The target is a ubiquitin-like domain-containing protein from Blenniiformes, possibly a single domain of it.

Target sequence: LGKYIVIVYGVNKEKMTIDVCDAENELKKVTLNQLKQKIARRLPGNGESAMTDMKLIFAGERLEGDKPLSEYGLVHRSTIQLVMTLDGGLTT

Starting nanobody, numbered sequentially along the chain: QVQLQESGGGLVQAGGSLRLSCAASGSISKYFVFGWYRQAPGKQREFVAISLRRQTFYAGSVKGRFTISRDNAKNTVYLQMNSLEPEDTAVYYCNVFDGRDFYWGQGTQVTVSA

All structures and binding outcomes here are computed predictions, with no measured affinities behind them.

Q: How does the starting design respond to F32E in CDR1 and Q55E in CDR2?

A: The pair is expected to help. Q55 hydrogen-bonded to target E64, whereas E55 packs against target R62 and forms a salt bridge with it, which may outweigh repulsion from nearby E64. F32 had no steady contact, and E32 only grazes target A59 and G60. Binder R53 gains hydrogen bonds to the backbone of those residues, while binder F97 leaves target Q81. Neither change can be credited alone, but both carry forward in what is now the current lead.

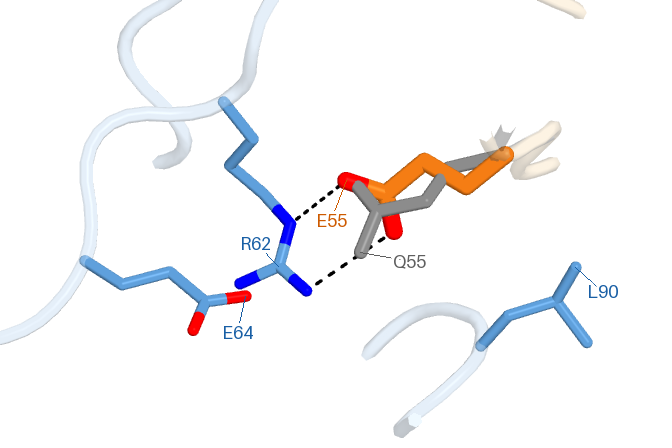
Q55E near target R62, E64 and L90, with the old side chain gray, the new one orange and target residues blue. The close-ups each come from a single predicted structure, whose polar contacts are dashed; the discussion ignores those that don't recur across predictions.

Q: What do L52F and R54K, both in CDR2, do to the current lead?

A: They are predicted to be highly damaging. In the lead, L52 rests against target I57, E61 and R62, and R54 forms a salt bridge with E61. The variant has no reliable pose, so its contacts cannot be read. Lysine keeps the positive charge, making the bulkier ring at 52 a plausible suspect.

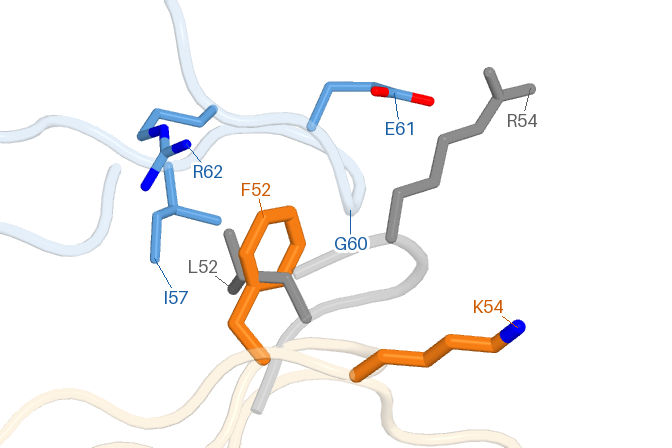
L52F and R54K beside target I57, G60, E61 and R62.

Q: How does the lead fare with the CDR2 changes R53Q and F57R?

A: This design scores below it and cannot be placed with confidence. R53 made backbone contacts at target A59 and G60 and a salt bridge to E61, which neutral glutamine cannot form. Binder F57 lay against target K55, R62 and T85, so arginine there would bring positive charge toward an already positive patch, a possible source of repulsion.

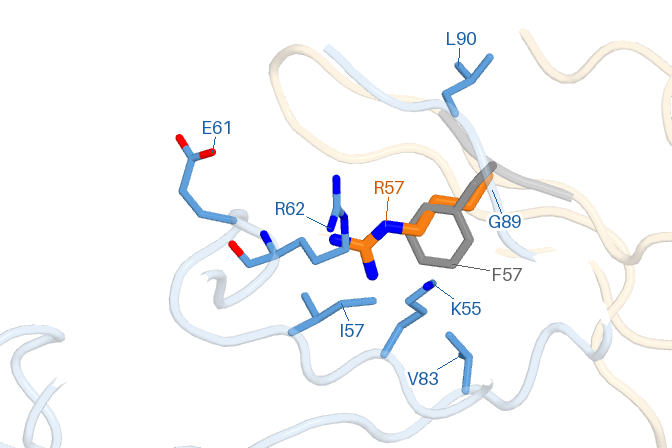
F57R laid onto the earlier pose, near target K55, I57, E61 and R62.

Q: What follows from R53P and E55R in CDR2?

A: The combination is predicted to be strongly deleterious, and no dependable pose emerges. Proline lacks a backbone NH and restricts the loop's shape, which could disrupt the pairing of binder residue 53 with target G60. E55R turns the salt-bridge partner of target R62 into a like charge.

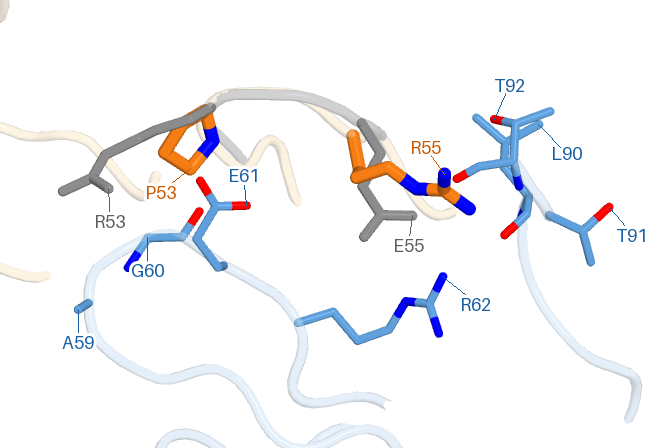
R53P and E55R laid onto the earlier pose, near target A59, G60, E61 and R62.

Q: Suppose the CDR2 arginines change instead, as R53F and R54H?

A: That is expected to hurt badly. Both arginines formed salt bridges with target E61, and neither phenylalanine nor a mostly uncharged histidine can readily replace them. Lost charge pairing or awkward ring shapes could be responsible, but the pose is too uncertain to tell.

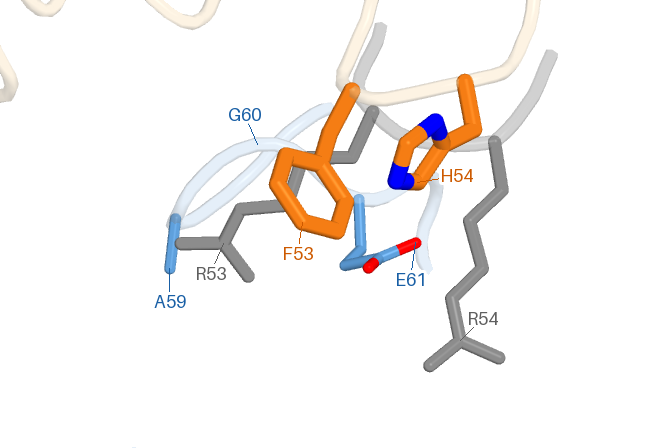
R53F and R54H laid onto the earlier pose, by target A59, G60 and E61.

Q: What is the effect of V33Q in CDR1 with F97L in CDR3?

A: The result scores below the lead. V33 lightly touched target I57, G60 and Q81, and Q33 hydrogen-bonds to the G60 backbone. F97 packed on target T79, whereas L97 only brushes A59. The pose shifts, moving binder L52 from target R62 onto G60. The new hydrogen bond apparently does not make up for the altered packing.

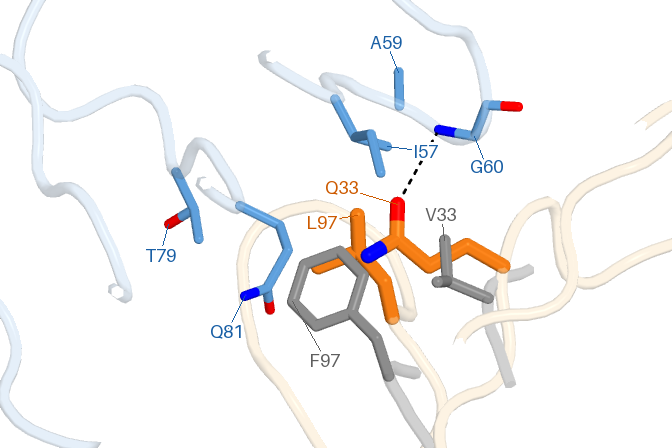
V33Q and F97L among target I57, A59, G60, T79 and Q81.

Q: How about F57R in CDR2 alongside F102W in CDR3?

A: A large loss is predicted, with no trustworthy pose. Arginine again replaces a ring lying against target K55, R62 and T85. F102 packed on target Y9 and Q81, where tryptophan may be too large. Both designs containing F57R do poorly, which suggests charge repulsion without isolating it.

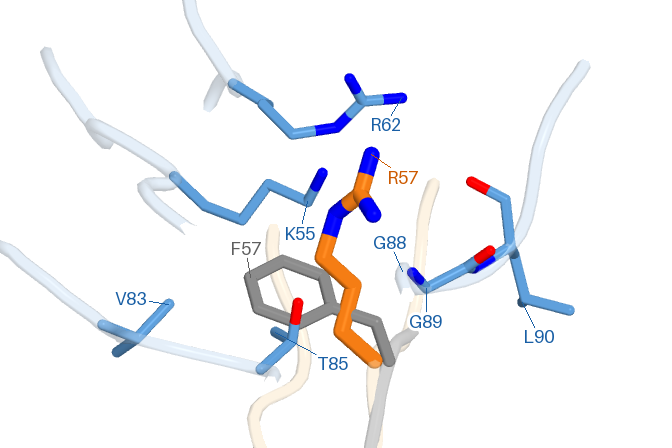
F57R laid onto the earlier pose, near target K55, R62, V83 and T85.

Q: What happens with E55W and F57W in CDR2?

A: The design scores far below the lead, and its placement is unresolved. E55W removes the salt bridge to target R62, and F57W enlarges a side chain that already packed against it. Such large rings may crowd each other around that arginine.

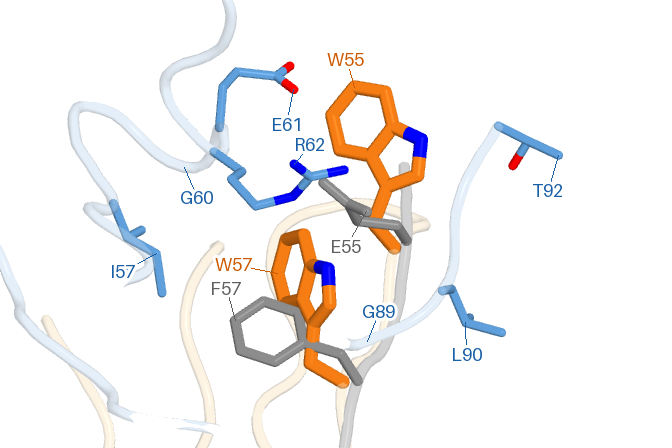
E55W and F57W laid onto the earlier pose, near target I57, G60, E61 and R62.

Q: Where do V33H in CDR1 and R54K in CDR2 leave the design?

A: They are predicted to be tolerated, with no clear gain, so the lead stands. H33 packs on target Q81, which valine only grazed, and binder E32 settles against target A59. K54 keeps just a faint contact with target E61 in place of arginine's salt bridge. These effects may cancel. Since R54K is accommodated here, suspicion for the earlier loss leans toward L52F.

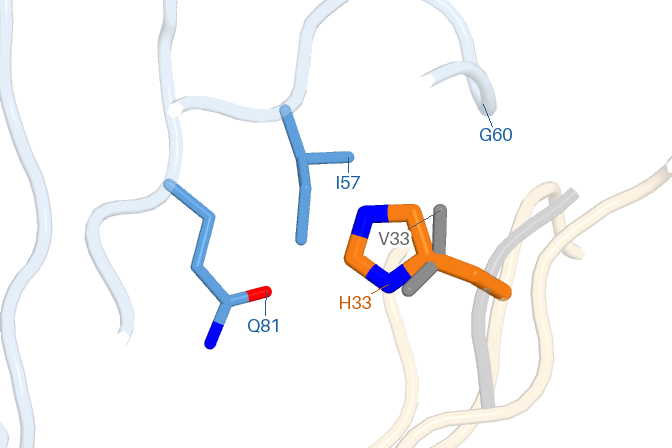
V33H next to target I57, G60 and Q81.

Q: What comes of R53L and Y58R in CDR2?

A: Together they are predicted to be neutral and are not kept. L53 gives up arginine's contacts with target A59 and E61 but retains the backbone-to-backbone hydrogen bond with G60. Y58 only skimmed target T85, and R58 has no steady contact. Binder Y37 loses its hydrogen bond to target Q81. Position 53 therefore seems able to do without a charge.

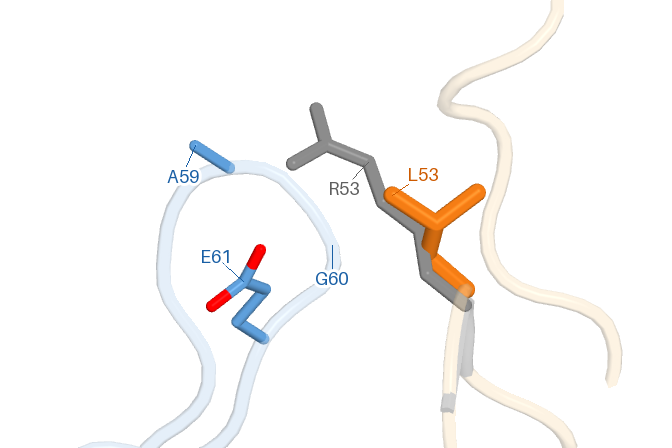
R53L beside target A59, G60 and E61.

Q: How do R53N and T56Y, also in CDR2, compare?

A: They are expected to hurt. The nanobody adopts a different pose, with N53 hydrogen-bonding to the backbone of target G10 and L82, whereas R53 engaged A59, G60 and E61. Neither T56 nor Y56 touches the target steadily. A short polar side chain at 53 may be poor at holding the original arrangement.

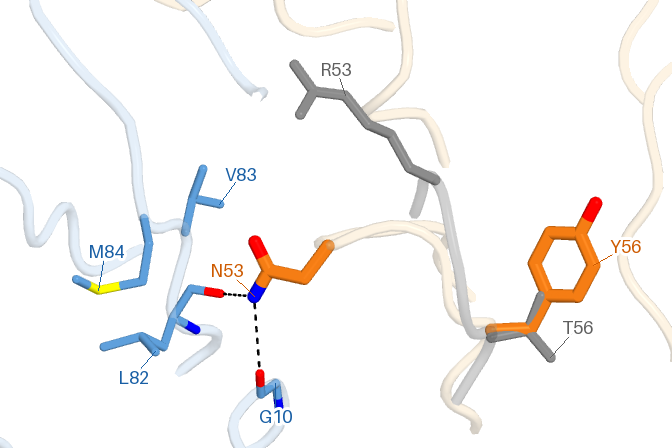
R53N and T56Y with the old binder laid onto the new pose, showing target G10, L82, V83 and M84.

Q: What is the outcome of R53G with R54K in CDR2?

A: The pair is predicted to be severely damaging, leaving no credible pose. Both arginines that paired with target E61 are gone. R54K was tolerated in another design, so glycine is the likelier cause: it offers no side chain for packing and may loosen the backbone that meets target G60.

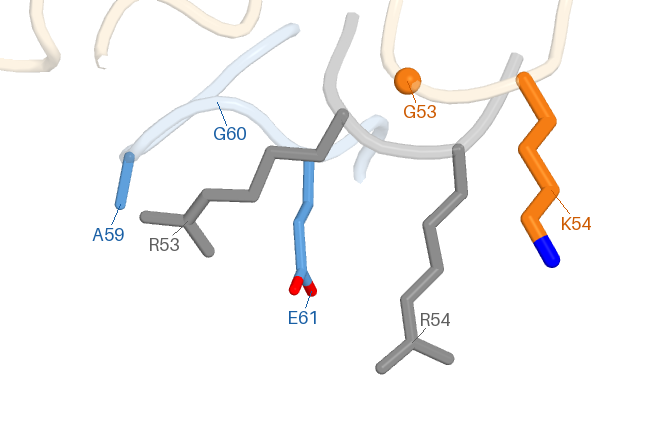
R53G and R54K by target A59, G60 and E61.

Q: What do E32Q in CDR1 and T56V in CDR2 bring?

A: The design scores about level with the lead, which stays in place. Q32 hydrogen-bonds to the backbone of target G60, where E32 made only glancing contact. Binder position 56 has no steady contact before or after. The added bond may merely replace one to water.

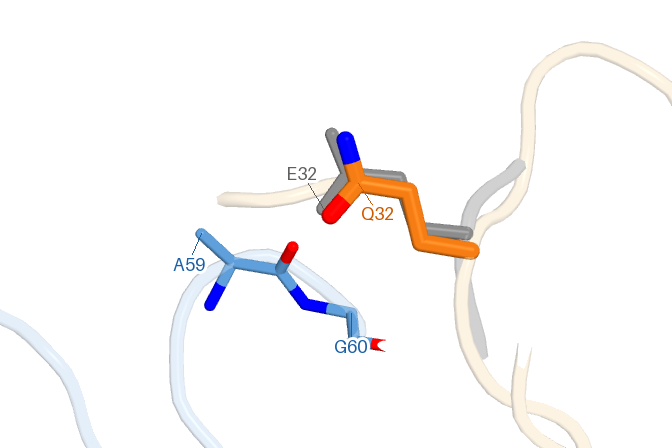
E32Q near target A59 and G60.

Q: How does the lead respond to R53I and F57I in CDR2?

A: This pair is predicted to be advantageous. I53 drops arginine's bonds to target A59 and E61, but keeps the backbone pairing with G60 and packs against that residue. Binder I57 retains phenylalanine's contact with target R62 while losing K55 and T85, and binder R54 now packs on target E61. Branched hydrophobic side chains may seat the loop more snugly, though their contributions cannot be separated. Both carry forward into the new lead.

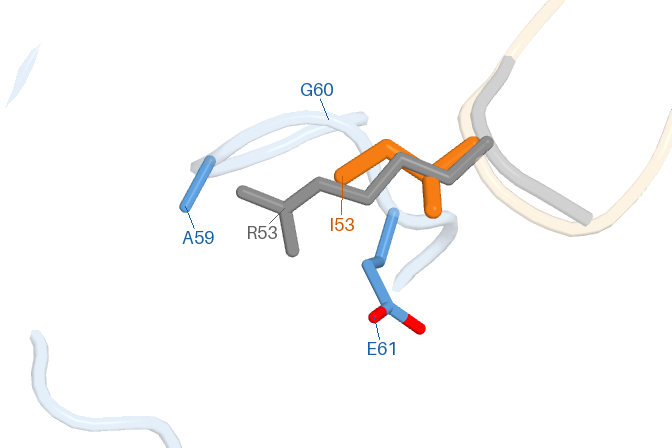
R53I against target A59, G60 and E61.

Q: What do L52F and I53T in CDR2 do to this lead?

A: They are predicted to be strongly deleterious. F52 keeps leucine's contacts with target I57 and R62 and adds E61, while binder I50 gains target Q81 and V83. However, T53 hydrogen-bonds to the target G60 backbone in place of isoleucine's packing and backbone-to-backbone bond. Binder R54 stops packing on target E61, and the binder's own G60 loses its backbone bond to target T85. The lost backbone pairing may matter more than the added packing.

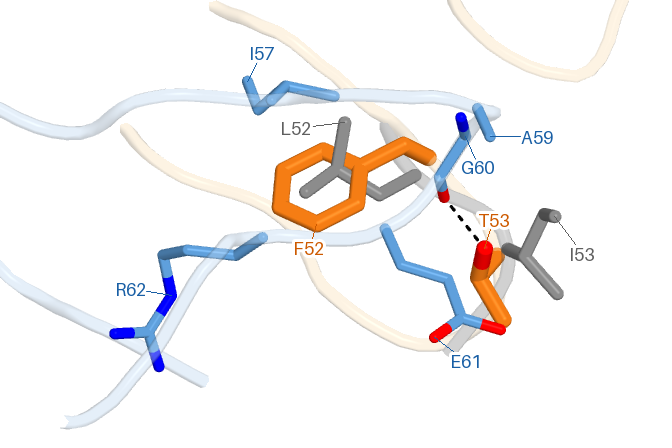
L52F and I53T among target I57, A59, G60, E61 and R62.

Q: What results from Y58F in CDR2 and F102P in CDR3?

A: The combination is predicted to be beneficial. F58 lightly touches target D87 as well as T85, which tyrosine already grazed. P102 keeps phenylalanine's contact with target Y9 but leaves Q81, which binder F97 now packs against. Binder I50 gains target V83, while binder Y37 loses its hydrogen bond to Q81. Proline may stiffen CDR3 and make room for F97, although neither change is tested alone. Both are kept.

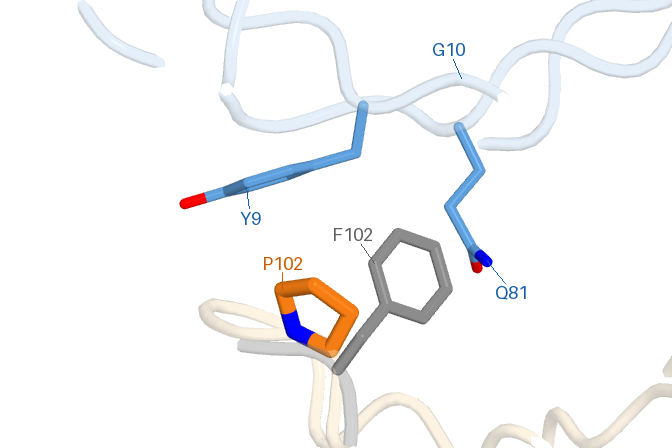
F102P near target Y9, G10 and Q81.

That design is the best overall. Carrying F32E, R53I, Q55E, F57I, Y58F and F102P, it scores far above the start and has a confidently predicted interface.

Final sequence: QVQLQESGGGLVQAGGSLRLSCAASGSISKYEVFGWYRQAPGKQREFVAISLIRETIFAGSVKGRFTISRDNAKNTVYLQMNSLEPEDTAVYYCNVFDGRDPYWGQGTQVTVSA

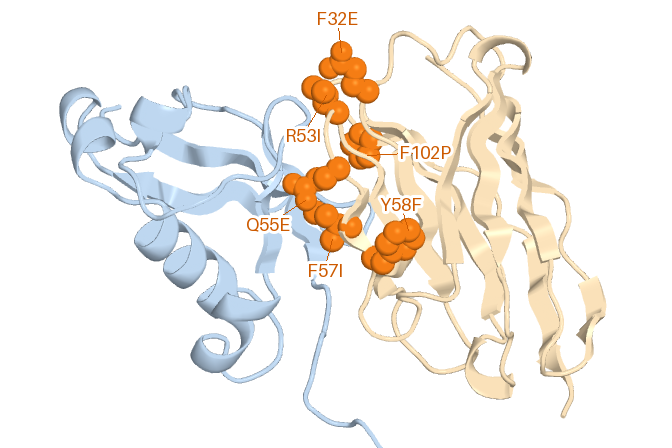
The whole final complex, with the target pale blue, the binder pale orange and side chains that differ from the start as orange spheres.

For this target, the predictions favor a CDR2 fitted closely to the loop from target A59 to R62. That means medium-sized aliphatic side chains at binder 52, 53 and 57, with residue 53 pairing backbone to backbone with target G60. Binder R54 and E55 supply opposite charges for target E61 and R62.

Around that loop, they favor hydrophobic packing: binder F47 on target V83 and T85, binder I50 on target I57 and V83, and binder Y37 and W104 on target V11. In CDR3, aromatic F97 covers target Y9, T79 and Q81, while compact P102 packs on Y9 and D101 hydrogen-bonds to it.

They disfavor phenylalanine at binder 52, positive charge at 55 or 57, tryptophan at 55, 57 or 102, and glycine, proline, phenylalanine or uncharged polar residues at 53. Each was tested alongside another change, so these cautions are inferences. Extra contacts seem to offer little if they disturb the backbone pairing with target G60.